The target is the tail terminator from an unclassified Weaselvirus.

Target sequence: MTLIHPEFGEISYNKILLEIDKPVLFVCSFKNSQDSYVGILVDEFIKPSAEWIECLVYYFVGVNDSEITSLENGLNLSLNEIFNNRPVWYLQYQHEGGDEVHQRWKKESSISPIYQFAEGTKLT

Starting binder sequence: GIWEHRLRDGSTRIIEVRGAPDVELVEAIDPPDDDPDRVRRAIYFFDVPEPATFTVVVTDDDGDEQIATIRNRLPNFLVQVFVRLN

All structures and binding effects described here are computed predictions, and none comes from an experiment.

The binder's Arg71 pairs its backbone with the target's Glu19, lies against that residue and forms a salt bridge to it. Is the R71M mutant worth pursuing? No, it is predicted to bind worse, and the starting design remains the template, the best design so far. Met71 keeps the backbone pairing and packing but loses the salt bridge. A greasy side chain may be a poor neighbor for this acidic residue.

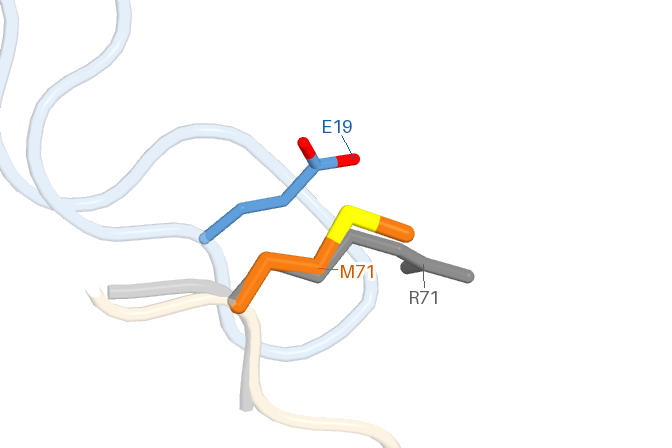
R71M beside the target's Glu19, with the old side chain gray, the new one orange and target residues blue. Only one of the repeated predictions is pictured each time, with dashes for its possible hydrogen bonds; the text goes by what most predictions agree on, which may be fewer bonds.

The binder's Val39, in a loop, rests on the target's Ile46. How would you rate V39I? Most likely neutral for predicted binding, so the template stays. Ile39 adds a backbone hydrogen bond to Ile46 and reaches the target's Pro48, yet the extra contact brings no evident return.

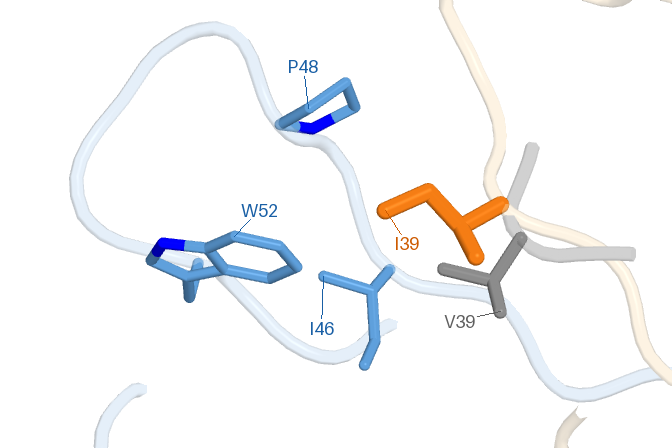
V39I with the target's Ile46, Pro48 and Trp52.

The binder's Ile70, on a strand, sits against the target's Ile20. Would I70V make binding worse or better? Better, by prediction, and this mutant becomes the template. Val70 still meets Ile20, while the binder's Arg40 gains a salt bridge to the target's Asp43 and its Arg84 reaches the target's Ile46. The smaller side chain may let the binder settle more comfortably.

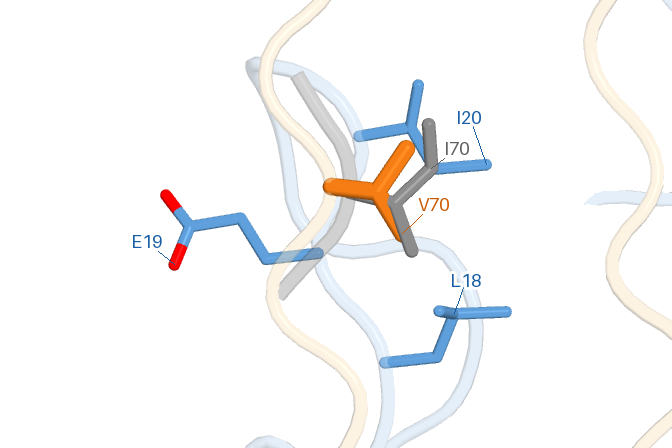
I70V with the target's Leu18, Glu19 and Ile20.

The binder's Gln80 only grazes the target's Ile20. Is Q80R worth pursuing? Yes, it is expected to bind better, and it is carried forward. Arg80 hydrogen-bonds to the backbone of the target's Leu41, and the binder's Phe82 comes to rest on the target's Val42. Arginine's length may help it reach a backbone oxygen that glutamine misses.

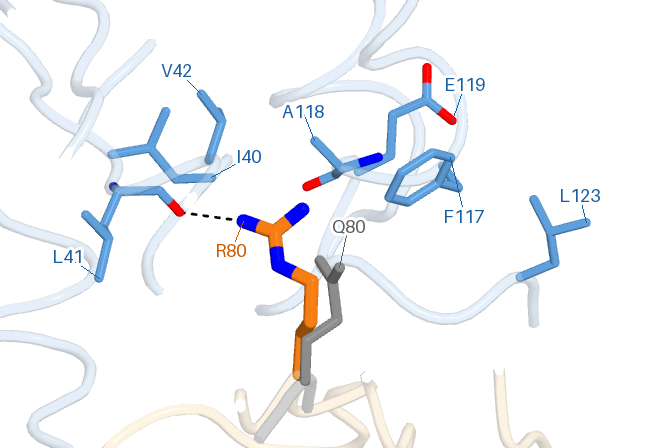
Q80R among target residues including Leu41, Val42 and Glu119.

The binder's Pro31 has no lasting target contact, while its Arg41 lies against the target's Glu44 and forms salt bridges with Glu44 and Glu54. How does P31E+R41Q rate? Most likely beneficial in the model, and both edits join the template. Glu31 stays out of contact, and Gln41 hydrogen-bonds to the Glu44 backbone and leans on the target's Phe45. Elsewhere, the binder's Arg71 regains its bridge to Glu19 and Arg80 bonds to the Val42 backbone, though the Arg40 bridge goes. A snugger fit may outweigh the lost charge pairs, but neither edit can be credited alone.

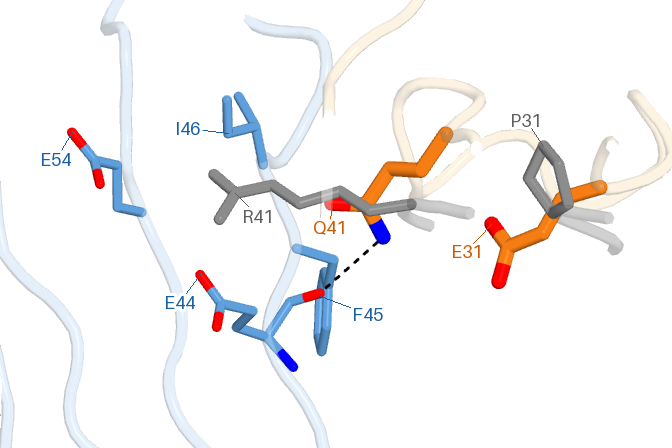
P31E+R41Q, with the target's Glu44, Phe45, Ile46 and Glu54.

The binder's Arg71 now holds the target's Glu19 by backbone pairing and a salt bridge. Would R71N weaken or strengthen binding? Neither, the prediction says, and the template stands. Asn71 keeps only the backbone pairing. The salt bridge therefore looks dispensable, and methionine's earlier cost may reflect its nonpolar character, although it was tried in a different template.

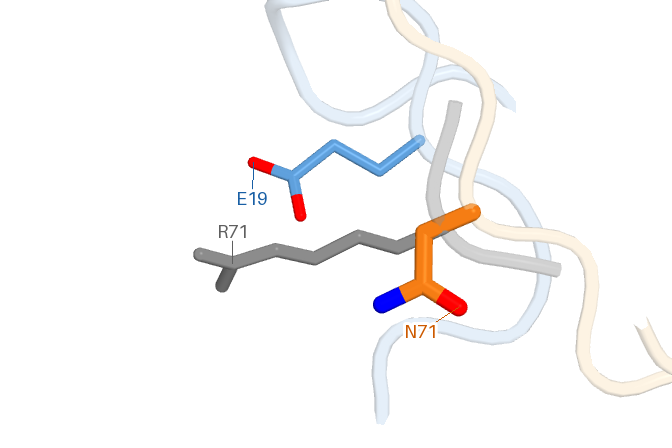
R71N beside the target's Glu19.

The binder's Leu78 lies against the target's Lys122. Is L78F worth pursuing? Not for binding, which is predicted to be unchanged, so leucine stays. Phe78 rests on the target's Gly120 instead, apparently trading one modest contact for another.

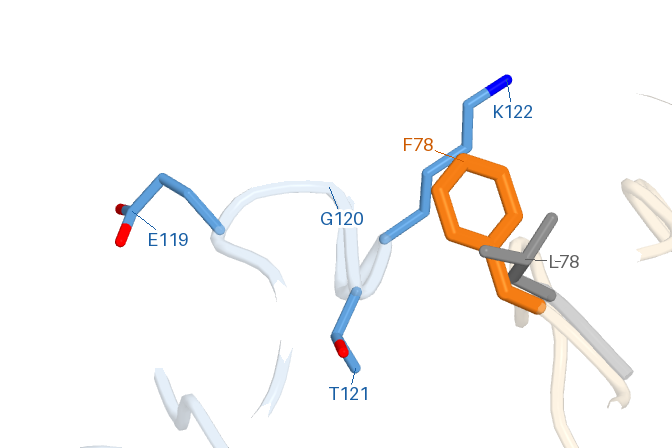
L78F with the target's Glu119, Gly120, Thr121 and Lys122.

The binder's Asn72 touches the target's Leu18, and its Leu78 touches the target's Lys122. What rating would you give N72W+L78K? Most likely very harmful: predicted binding is far worse, and the template is kept. Trp72 spreads over the target's Leu17, Leu18, Leu25 and Leu123, Lys78 pairs its backbone with the target's Gly120, and the binder's Pro75 loses the target's Gly74. The large ring may crowd this hydrophobic patch, but the lysine could also be responsible.

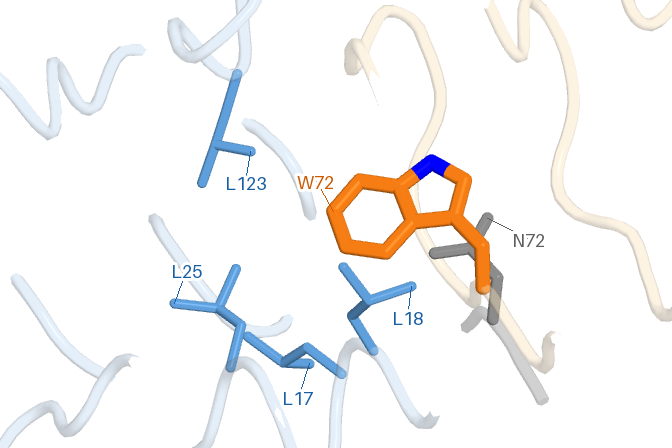
N72W with the target's Leu17, Leu18, Leu25 and Leu123.

The binder's Pro36, in a loop, just brushes the target's Pro48. Would P36H leave the binder worse off or better? Neither, as modelled, and it is not adopted. His36 is equally peripheral. The salt bridge from the binder's Arg71 disappears, as does a close approach of like charges between its Arg73 and the target's Lys15.

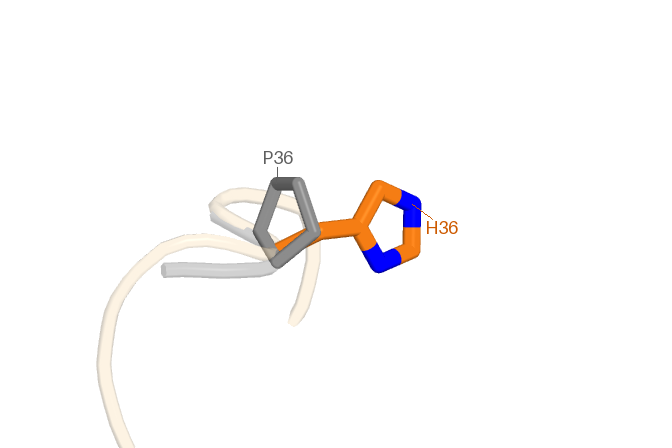
P36H, with no target residue near enough to draw.

The binder's Gln41 bonds to the backbone of the target's Glu44 and leans on Phe45, while its Ala68 hardly reaches the target's Ile20 and Asp21. Is Q41R+A68Y worth pursuing? Not for binding, which is computed to be about the same, so the template holds. Arg41 keeps the backbone bond and exchanges the Phe45 contact for a salt bridge with the target's Asp43, and Tyr68 settles on Ile20. Since restoring arginine has no clear cost here, the earlier gain need not have come from glutamine alone.

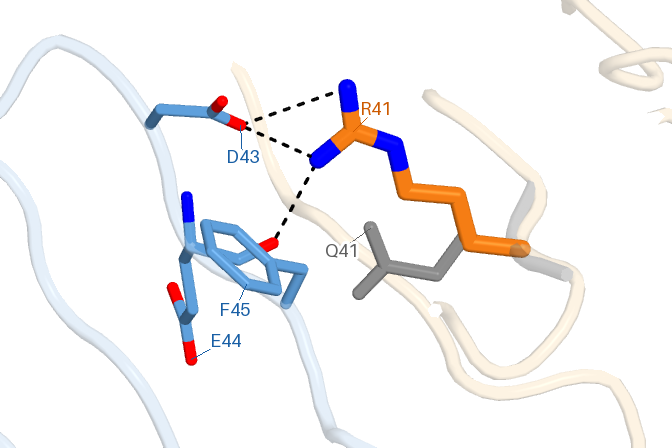
Q41R with the target's Asp43, Glu44 and Phe45.

Back at the binder's Pro36, on the fringe of the target's Pro48, how would you rate P36I? Probably neutral for predicted binding, and proline remains. Ile36 scarcely meets Pro48 either, so its hydrophobic surface probably has little to bury itself against.

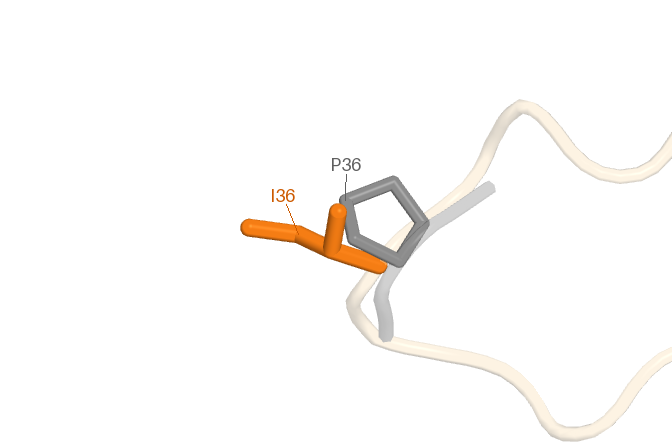
P36I, with no target residue within drawing range.

The binder's Asp37 skirts the target's stretch from Phe45 to Pro48, and its Phe82 rests on the target's Glu44. Would D37E+F82M make binding worse or better? Neither is predicted, and the template is unchanged. Glu37 stays marginal, and Met82 only skims the target's Asp43 and Glu44. The ring's contact at position 82 seems to contribute little.

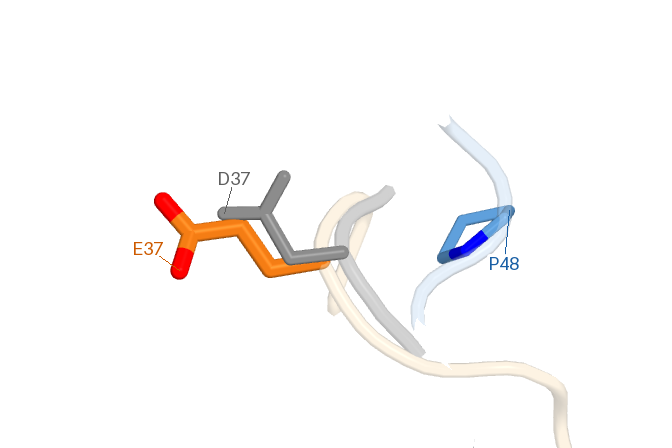
D37E near the target's Pro48.

The binder's Thr69 hydrogen-bonds through its backbone to the target's Asp21, and its Asn76 lightly touches the target's Lys122. Is T69K+N76Q worth pursuing? Not for binding, where no change is expected, so both edits are left behind. Lys69 keeps the same bonds without forming a salt bridge, and Gln76 remains peripheral. The binder's Leu78 gains backbone bonds to the target's Lys122 and Thr124, to no clear effect. Position 69 appears to work mainly through its backbone.

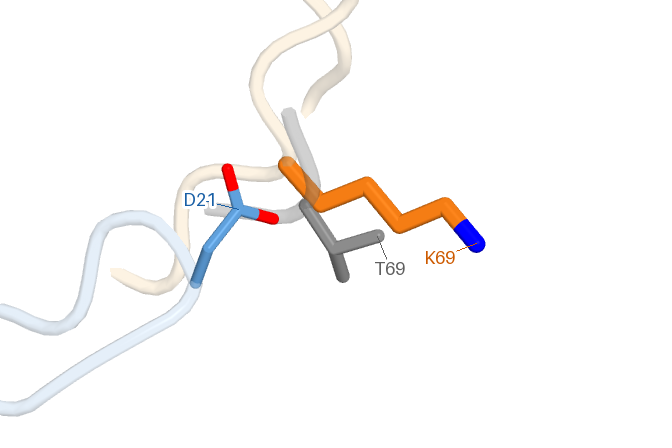
T69K beside the target's Asp21.

The binder's Phe77 nestles among the target's Leu18, Leu25 and Leu123, while its Pro36 has only that faint contact with Pro48. How does P36L+F77H rate? Most likely neutral, by prediction, and the template stays. Leu36 remains at the margin, and His77 retains only Leu123. The phenyl ring may matter less than its surroundings suggest.

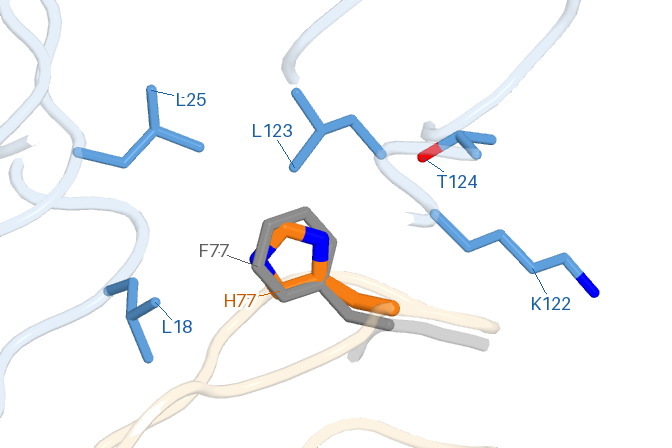
F77H with the target's Leu18, Leu25, Lys122, Leu123 and Thr124.

The binder's Leu74, in a loop, lies on the target's Leu17. Would L74F make it a worse binder or a better one? Worse, according to the model, so leucine is kept. Phe74 touches the target's Leu17, Leu25, Leu71, Gly74 and Leu123, and the binder's Arg71 loses its salt bridge. That bridge also vanishes in neutral mutants, so the likelier cause is a rigid ring wedged into too little space.

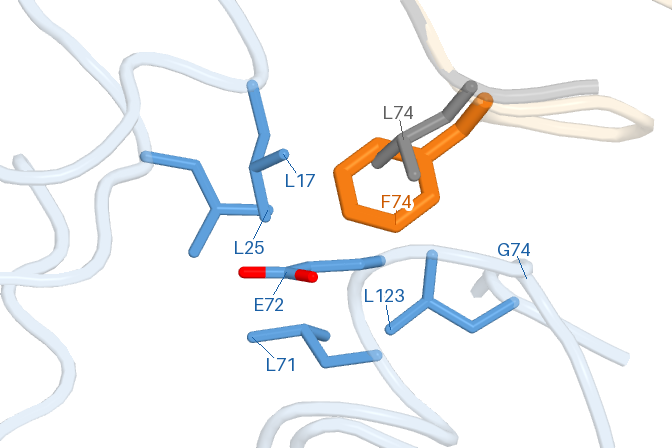
L74F among the target's Leu17, Leu25, Leu71, Glu72, Gly74 and Leu123.

The binder's Arg80 bonds to the backbone of the target's Val42, and its Phe82 lies on the target's Glu44. Is R80H+F82R worth pursuing? Not for binding, which is modelled as unchanged, and the template stands. His80 loses the bond and only brushes the target's Ile20 and Thr121, while Arg82 lies against the target's Asp43 and forms a salt bridge with it. One arginine may compensate for the other, though the pair cannot establish that.

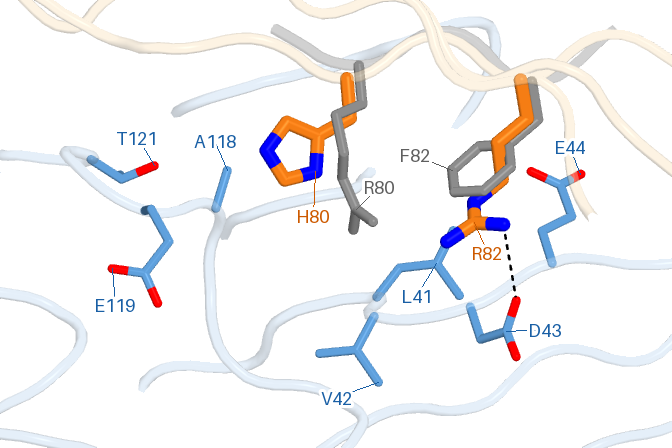
R80H+F82R with target residues including Val42, Asp43, Glu44 and Thr121.

The binder's Val39 now pairs its backbone with the target's Ile46 and touches both Ile46 and Pro48. How would you rate V39D? Most likely neutral in predicted binding, so valine stays. Asp39 loses Pro48 but keeps both interactions with Ile46. With isoleucine and aspartate each tolerated, the backbone probably matters more here than the side chain.

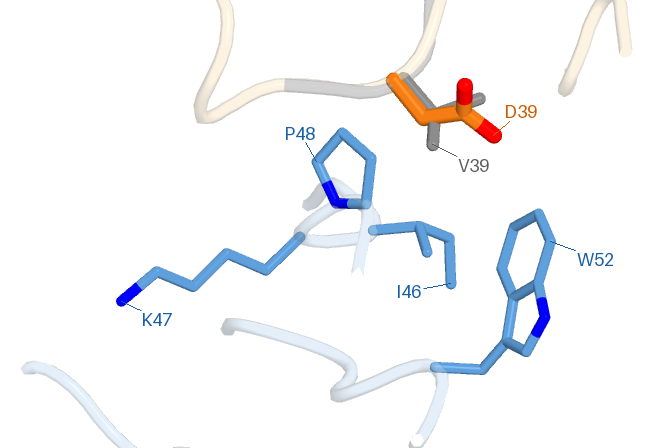
V39D with the target's Ile46, Lys47, Pro48 and Trp52.

The binder's Phe77 contacts the target's Leu18, Leu25 and Leu123. Would F77A make binding worse or better? Neither, the prediction indicates, and the template is retained. Ala77 gives up all of those leucines and only grazes the target's Lys122. The contacts do not explain so small an effect, but it agrees with the histidine mutant.

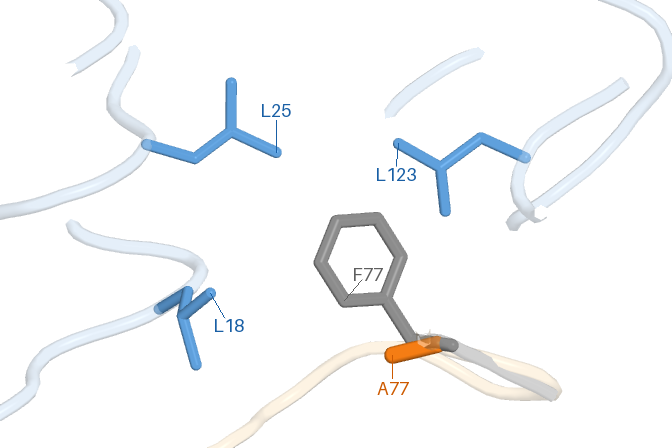
F77A with the target's Leu18, Leu25 and Leu123.

The binder's Ala68 sits just at the edge of the target's Ile20 and Asp21. Is A68Y worth pursuing on its own? Not for binding, which is predicted to stay about the same, so alanine remains. Tyr68 again lies on Ile20 without evident benefit. This suggests that Q41R was also roughly neutral when the two edits came together.

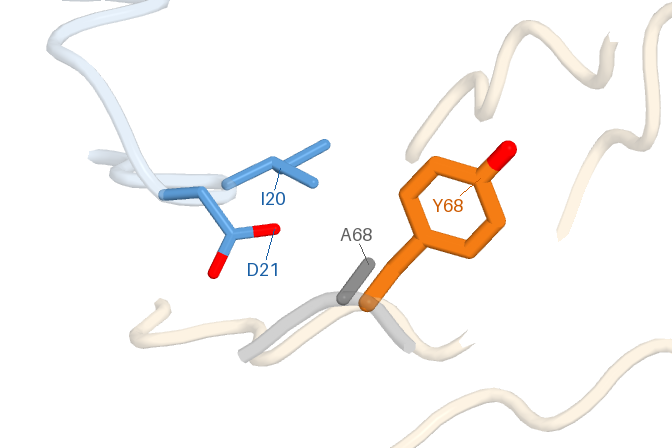
A68Y with the target's Ile20 and Asp21.

The best design overall carries P31E+R41Q+I70V+Q80R. It is predicted to bind far better than the starting design, and its interface is modelled with confidence.

Final binder sequence: GIWEHRLRDGSTRIIEVRGAPDVELVEAIDEPDDDPDRVRQAIYFFDVPEPATFTVVVTDDDGDEQIATVRNRLPNFLVRVFVRLN

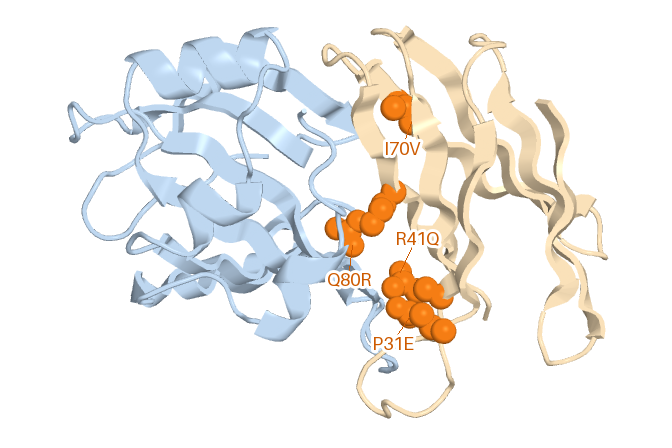
The final complex, with the target pale blue, the binder pale orange and the side chains that differ from the start as orange spheres.

What, then, does this target want from a binder? The predictions favor backbone pairing along two stretches. Binder positions 69, 71 and 73 pair with the target's Asp21, Glu19 and Leu17, while positions 39 and 41 hydrogen-bond to the backbone of its Ile46 and Glu44. Side chains have some freedom here: valine, isoleucine or aspartate serves at 39, glutamine or arginine at 41, and a polar residue, charged or not, at 71.

Against the target's hydrophobic patch, the predictions favor modest size, with valine at binder position 70 on Ile20 and leucine at 74 on Leu17. Asparagine at 72, on Leu18, is the cautious choice. They also favor arginine at 80, reaching the target's backbone near Leu41 and Val42, and Glu31 together with Gln41. The binder's Arg38 bridges to the target's Asp43 and its Arg84 rests on Ile46 and Trp52, but neither was varied. Positions 36, 68 and 77 tolerate every replacement tried.

The predictions argue against methionine at 71, phenylalanine at 74, and tryptophan at 72 combined with lysine at 78. Additional contacts and salt bridges are no guarantee of better predicted binding on this surface, where fit appears to count for more than bulk.